# Mutations in a minibinder against the terminase small subunit

The target was the terminase small subunit, a component of viral DNA-packaging machinery. Its binding site was a largely helical surface mixing nonpolar and charged side chains, against which a 93-residue minibinder laid two helices.

Target sequence: MPLTPKQEAFAQHYVKHGNKSDAYRHAYDTSKMADETIWVKANELSSHGKVSVRIEDLKKELSDKELYTLEESVRGDKKLIERYEKALDVLQDENSTEKQLDVAKRTIRFIGSHGYNSARDRLAKQHGHFEKDNRQKTLPPRQIIDKSDYKNKVQD

Starting design: SLEAKIAALRKEIREVQEEIETVKEFKKIQQRYIKKLSKSTNPKTKALNQEIMAILREHVEGSKEALAINRELLGMLRERLAAAIRELEAARQ

Co-folded model of the target and the binder:
């Protein structure tokens, strides 16, 4: 028996994005459900015989693409870029409220620091991964960048 | 498995290459808006513009540093990939 459209939507979303509860929210009406109920239902659904088989089939079909596809990575980056530019536009708009300006400032700080923090975390993982002992190659942690942290102790 | 190691390294290389392009785009945006704000003559936003330019200048420096880190990481991953490929080829002879 084929999956229902909601079951198929759940399986597809889960395999693509990796979060059972979000997949359940995507496929079903959860407007009257507590988060705990959603979590339970999502786990039950993912273990349901027909759905579980479909999930495994989808994972096999996408094994070469991994859970983060190139398409999803590019689309996510475009959304971050769009949000960043929109926040900058809000900061330049004379009609923006004080609340809108505050949100926009927080947005540019969060998004603008992402590339640096991500690069630093990746390098730290590689040093730990390559050197089990780590006595000679462990990098010191770097602080999260904000306007008070112009100078950083960690060098390239 | 050596084949699994090679596949993982290729995946990491693609991810780092993609991140380099994303950071380049953010840096370009940051520099463009610094330039735009520096030309503004609106007295109502002058203090805010100075604050935002300071934030963006900090992020330009962070973006430059991120590019340097990612390029270093890319070199390290490519060396590991080459070594793993040589090891696989040697094992198959």
């Amino acid at each position: 028996m084929p999956l229902t459209p909601k079951q198929e939507a759940f399986a597809q979303h889960y395999v693509k994005h990796g979060n059972k509860s979000d997949a359940y929210r995507h496929a079903y009406d959860t407007s009257k459900m507590a988060d705990e109920t959603i979590w339970v239902k999502a786990n039950e659904l993912s273990s349901h015989g027909k759905v579980s088989v479909r999930i495994e089939d989808l994972k096999k079909e996408l094994s070469d693409k991994e859970l983060y596809t190139l398409e999803e990575s590019v689309r996510g980056d475009k959304k971050l870029i769009e949000r960043y530019e929109k926040a900058l536009d809000v900061l330049q708009d004379e009609n923006s409220t004080e609340k809108q300006l505050d949100v926009a400032k927080r947005t540019i700080r969060f998004i603008g620091s992402h590339g640096y923090n991500s690069a630093r975390d990746r390098l730290a993982k590689q040093h730990g991964h390559f050197e089990k002992d780590n006595r000679q190659k462990t990098l010191p942690p770097r602080q999260i960048i904000d306007k008070s942290d112009y100078k950083n102790k960690v060098q390239d | 498995s050596l084949e699994a190691k090679i596949a993982a390294l290729r995946k990491e290389i693609r991810e780092v290459q993609e991140e380099i392009e994303t950071v380049k785009e953010f840096k370009k945006i940051q520099q463009r808006y610094i330039k735009k704000l520096s030309k503004s003559t609106n007295p109502k936003t002058k203090a805010l513009n100075q604050e935002i330019m300071a934030i963006l200048r900090e992020h330009v420096e962070g973006s430059k540093e991120a590019l340097a880190i990612n390029r270093e990481l890319l070199g390290m991953l490519r060396e590991r990939l080459a070594a793993a490929i040589r090891e696989l080829e040697a094992a198959r002879q």

All structures and outcomes described here are computational predictions, and none has been checked by experiment. A script chose the mutations, and each variant was compared with the best design so far.

## Trial 1: T22I + Y33Q + R80F

This variant ranked about level with the starting design and was not kept. In the binder's first helix, Ile22 traded threonine's hydrogen bond to target Asp77 for packing on Gly76, while Gln33 kept target Leu88 but lost Asp89 and Gln92. In the second helix, Phe80 packed on target Phe130 instead of hydrogen-bonding to Gln126. The new nonpolar contacts may have offset the polar losses.

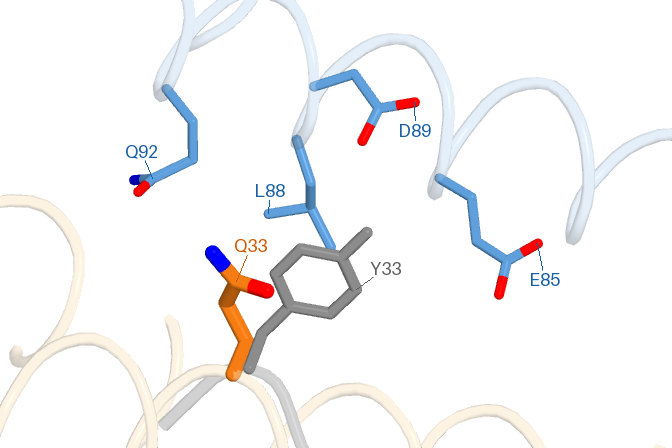
Y33Q beside target Glu85, Leu88, Asp89 and Gln92, with the old side chain gray, the new one orange and target residues blue. Throughout, dashed lines are the polar contacts of just the one model drawn; the discussion ignores those that don't recur across predictions.

## Trial 2: L48I + L73A

The ranking was essentially unchanged, so the starting design stayed. Both mutations loosened second-helix packing: Ile48 left target Leu101 and only grazed Leu91, and the small Ala73 scarcely reached target Arg122 and Gln126. New contacts from binder Val16 to target Arg122 and binder Glu19 to target Ser118 may have compensated.

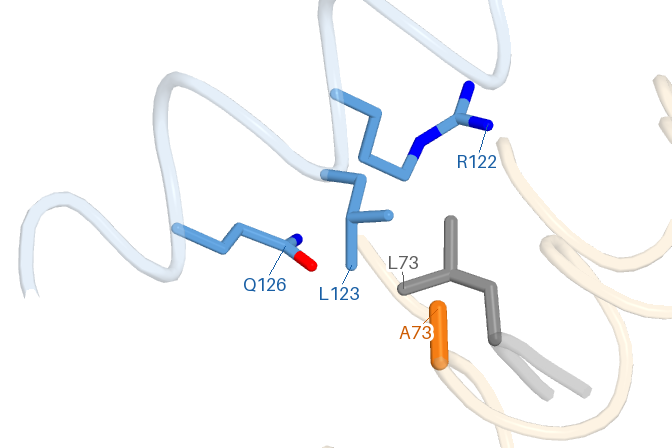
L73A with target Arg122, Leu123 and Gln126.

## Trial 3: E12R + Q30R + L73F

These mutations ranked far lower and were discarded. No reliable binding pose emerged. Originally, binder Glu12 hydrogen-bonded to target Gln126, binder Gln30 hydrogen-bonded to and packed on target Tyr84, and binder Leu73 lay against target Arg122 and Gln126. All three replacements were larger and two added positive charge, so crowding or repulsion was plausible, but no single mutation could be blamed.

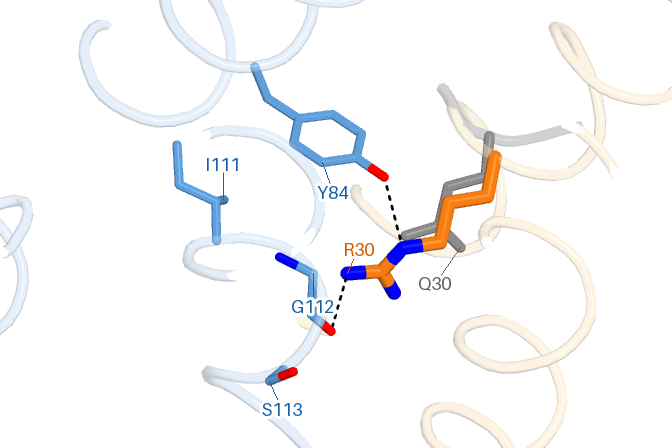
Q30R with target Tyr84, Ile111, Gly112 and Ser113.

## Trial 4: I29N + R80V

The pair ranked far lower and was dropped. The variant's placement on the target was too uncertain to interpret. Binder Ile29 had packed on target Tyr84 and Glu85, a role less suited to polar asparagine. Valine at binder position 80 could not reproduce arginine's hydrogen bond to target Gln126, although trial 1 had tolerated that loss.

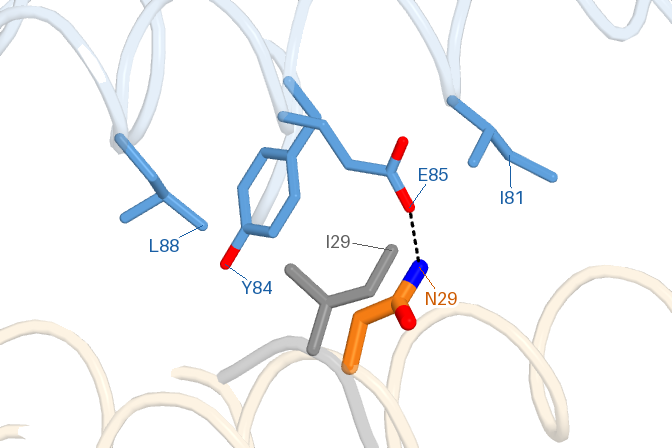
I29N with target Ile81, Tyr84, Glu85 and Leu88.

## Trial 5: F26L + T45R

This variant ranked higher and became the best design so far. In the binder's loop, Thr45 had made no stable target contact, whereas the longer Arg45 donated a hydrogen bond to the backbone of target Leu91. Binder Leu26 retained phenylalanine's packing on target Ile81, Tyr84 and Ile111 but lost Leu80. The loop bond was the likelier source of the gain, though it was not tested alone.

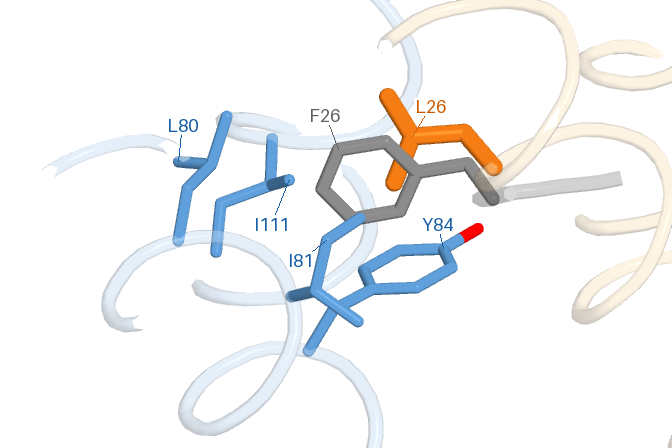
F26L with target Leu80, Ile81, Tyr84 and Ile111.

## Trial 6: I29N + L77T

The design ranked far lower with this pair, which was rejected. Binder Asn29 gained a hydrogen bond to target Glu85 but lost isoleucine's packing on Ile81. Binder Thr77 hydrogen-bonded to target Gln126, which leucine had only brushed, and a backbone hydrogen bond between binder Glu58 and target Gln143 disappeared. Together with trial 4, this suggested that position 29 needed nonpolar surface more than a polar partner.

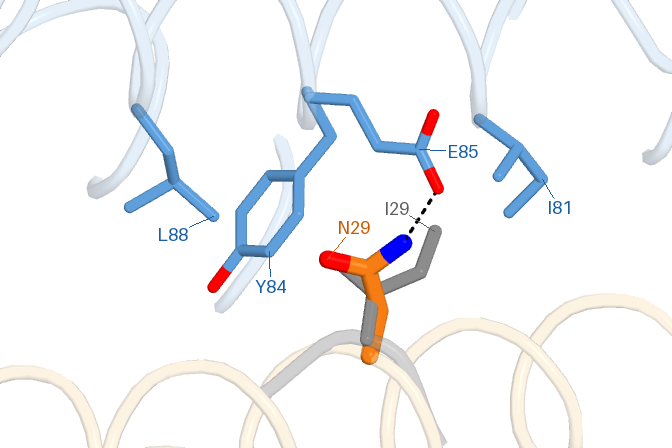
I29N with target Ile81, Tyr84, Glu85 and Leu88, the earlier binder overlaid on the new pose.

## Trial 7: K11M + R14L + H59F

This combination ranked far lower and was set aside. Binder positions 11 and 14 had no lasting target contact before or after. Binder Phe59 kept histidine's packing on target Arg109 and Gly112 and added Ser113 and Gln143, but binder Leu37, Glu58 and Glu72 lost their respective contacts with target Gln92, Gln143 and Arg135. The larger, nonpolar ring may have disturbed the fit, or the lost charges may have mattered indirectly.

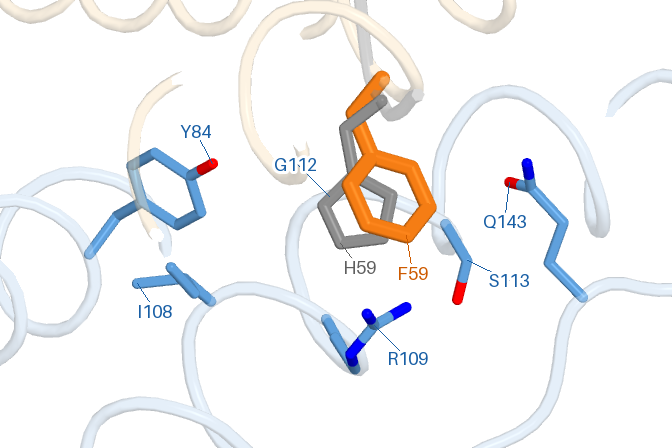
H59F with target Tyr84, Ile108, Arg109, Gly112, Ser113 and Gln143.

## Trial 8: G62F + L73V

With these mutations the design ranked higher, and both were carried forward. Binder Gly62 had hardly reached the target, whereas Phe62 packed on target Ser113 and Tyr116, probably filling vacant space. Binder Val73 preserved leucine's contacts with target Arg122, Leu123 and Gln126. Elsewhere, binder His59 gained a hydrogen bond to target Tyr84, while binder Glu12 lost its bond to target Gln126.

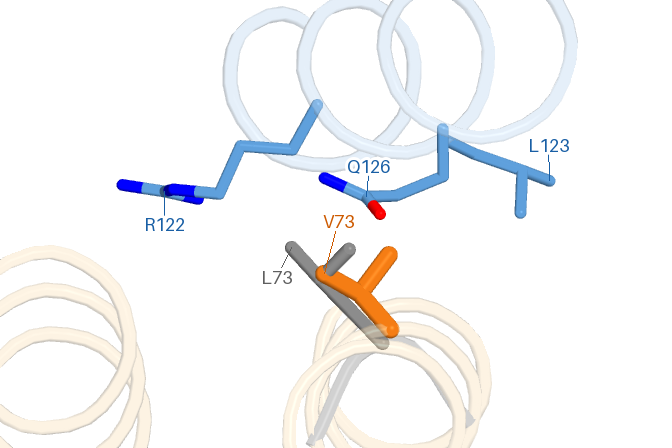
L73V with target Arg122, Leu123 and Gln126, the earlier binder overlaid on the new pose.

## Trial 9: L26F + H59N + F62Y

This variant ranked higher and replaced the best design so far. Binder Asn59 gave up packing on target Arg109, kept the hydrogen bond to Tyr84 and added one to the backbone of Ile108, a double role suited to its compact amide. The restored binder Phe26 regained target Ile81, and binder Tyr62 packed as phenylalanine had. Binder Glu18 also no longer sat near the like-charged target Asp77. The individual contributions were not separated.

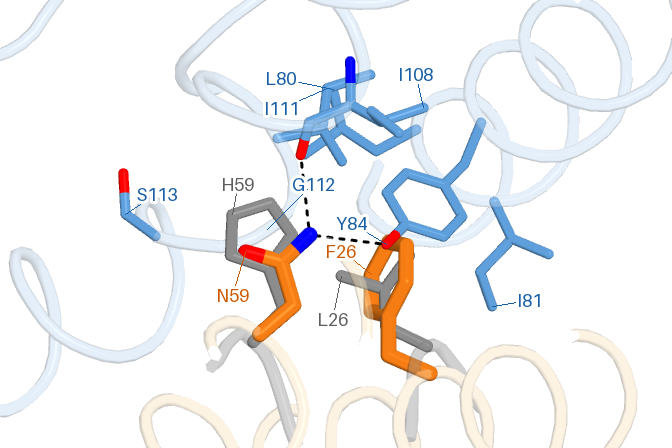
H59N and L26F with target Leu80, Ile81, Tyr84, Ile108, Ile111, Gly112 and Ser113.

## Trial 10: Y62F + E65M

The ranking hardly moved, and the trial 9 design was retained. Binder Phe62 still packed on target Ser113 and Tyr116 and added Gly112, while binder Met65 lay on target Tyr116 as glutamate had. Packing therefore appeared to matter more here than the hydroxyl or the charge.

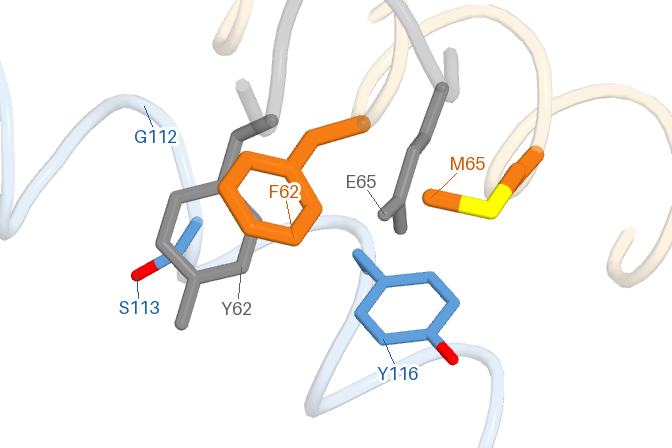
Y62F and E65M with target Gly112, Ser113 and Tyr116.

## Trial 11: Q30F + E51D

This pair ranked far lower and was not adopted. Binder Phe30 packed on target Tyr84 and Gly112 but could not supply glutamine's hydrogen bond to Tyr84. The shorter binder Asp51 kept the salt bridge with target Lys105 but lost its packing there. Binder Asn42 and Leu56 also lost target Glu94 and Leu88, respectively. As in trial 3, a bulkier residue at position 30 accompanied a steep fall, hinting at limited room.

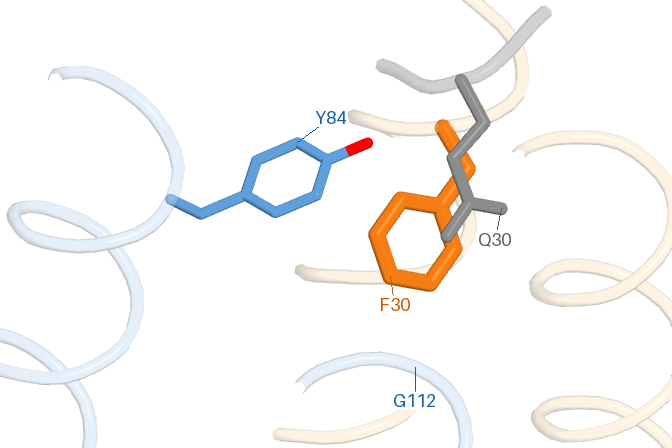
Q30F with target Tyr84 and Gly112.

## Trial 12: K11Q + T22I + Y62F

The variant ranked far lower and was discarded. The binder adopted a different pose: Ile22 left target Asp77 for Asn117, Arg120 and Asp121, and Phe62 left target Ser113 and Tyr116 for Ile144. Binder Gln11, replacing a lysine with no stable contact, grazed target Asn134 and Gln136. Since trial 10 had tolerated Y62F, T22I was a likelier cause.

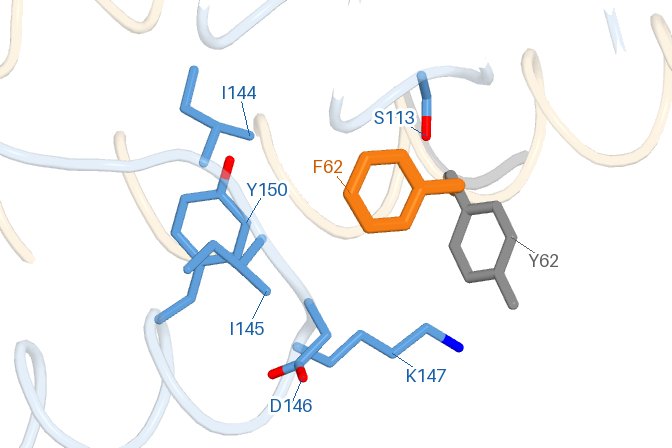
Y62F with target Ser113, Ile144, Ile145, Asp146, Lys147 and Tyr150, the earlier binder overlaid on the new pose.

## Trial 13: S1G + T22I + Y33T

These mutations ranked far lower and were rejected. The pose changed again, with binder Ile22 on target Asn117, Arg120 and Asp121. Binder Thr33 retained target Gln92 but lost the tyrosine's packing on Leu88. Neither serine nor glycine at the binder's N-terminus made a stable contact.

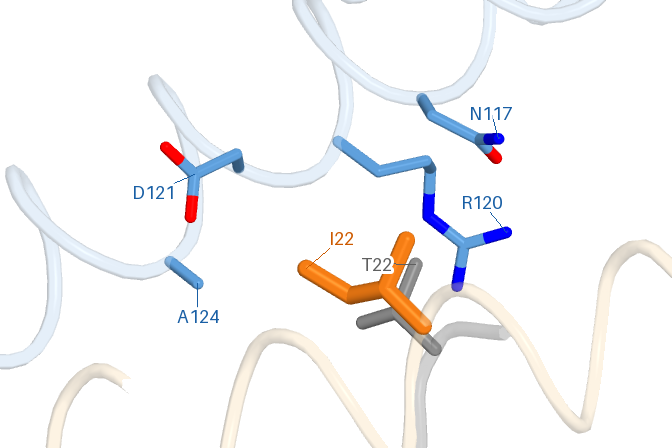
T22I with target Asn117, Arg120, Asp121 and Ala124, the earlier binder overlaid on the new pose.

## Trial 14: S1G + T22I

Here too the design ranked far lower and was dropped. No dependable pose was obtained, even with binder Tyr33 intact. Because binder Ser1 had no stable target contact, suspicion fell on replacing binder Thr22, whose small polar side chain had rested on target Asp77.

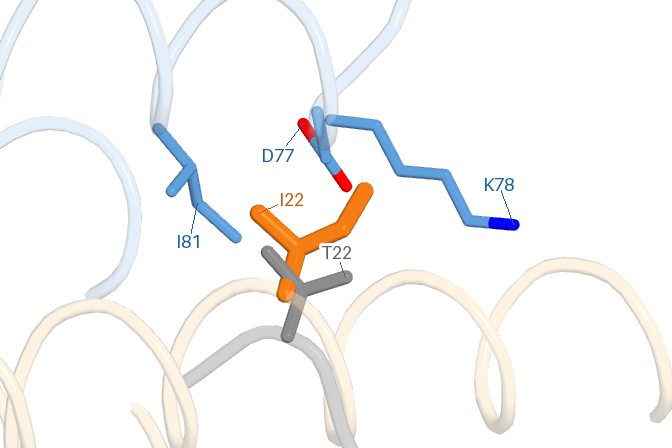
T22I with target Asp77, Lys78 and Ile81, the variant overlaid on the earlier design's pose.

## Trial 15: T22I + K28A

The pair ranked far lower and was not kept. Binder position 28 had no lasting contact as either residue. The pose shifted, placing binder Ile22 on target Asn117, Arg120 and Asp121, and binder Glu25 left target Ile81 for a salt bridge with Arg120. Four steep falls shared T22I, yet trial 1 had tolerated it. Isoleucine's apparent mismatch beside target Asp77 thus seemed to depend on the surrounding sequence.

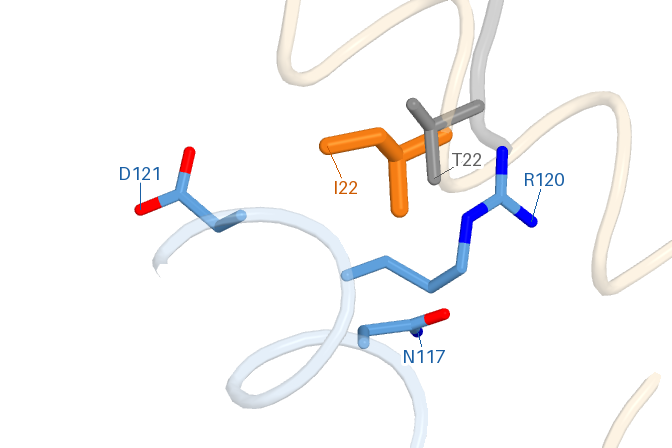
T22I with target Asn117, Arg120 and Asp121, the earlier binder overlaid on the new pose.

## The best design and what the target favors

The trial 9 design was the best overall. It carried T45R, H59N, G62Y and L73V, ranked far higher than the start and had a confidently predicted interface.

Final sequence: SLEAKIAALRKEIREVQEEIETVKEFKKIQQRYIKKLSKSTNPKRKALNQEIMAILRENVEYSKEALAINREVLGMLRERLAAAIRELEAARQ

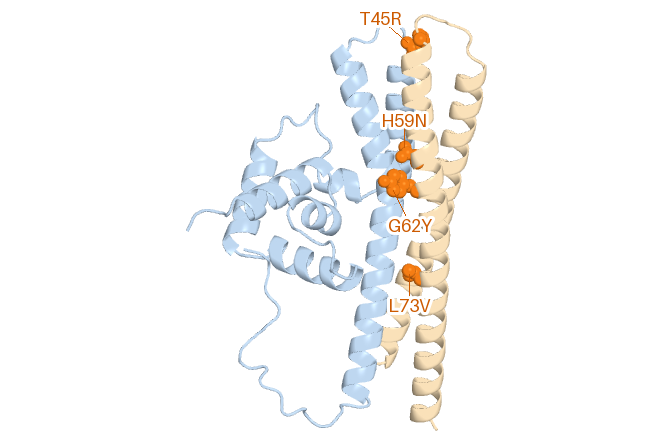
The final complex, with the target pale blue, the binder pale orange and side chains differing from the start as orange spheres.

On the binder's first helix, the predictions favored nonpolar side chains at positions 26 and 29, with Phe26 covering target Leu80, Ile81, Tyr84 and Ile111. Two binder amides, Gln30 and Asn59, hydrogen-bonded to target Tyr84, and the long binder Arg45 reached the backbone of target Leu91.

On the second helix, they favored an aromatic ring at position 62 against target Ser113 and Tyr116, glutamate at 51 against target Lys105, and a modest aliphatic residue at 73 near target Arg122, Leu123 and Gln126. Binder Leu48, Ile52, Ile55, Leu56 and Ile69 supplied further packing.

The predictions argued against asparagine at binder position 29, bulky residues at 30 and, less firmly, phenylalanine at 59 or 73. In the improved design, they also favored keeping Thr22 over isoleucine. Because mutations were always tested in groups, these preferences remained inferences.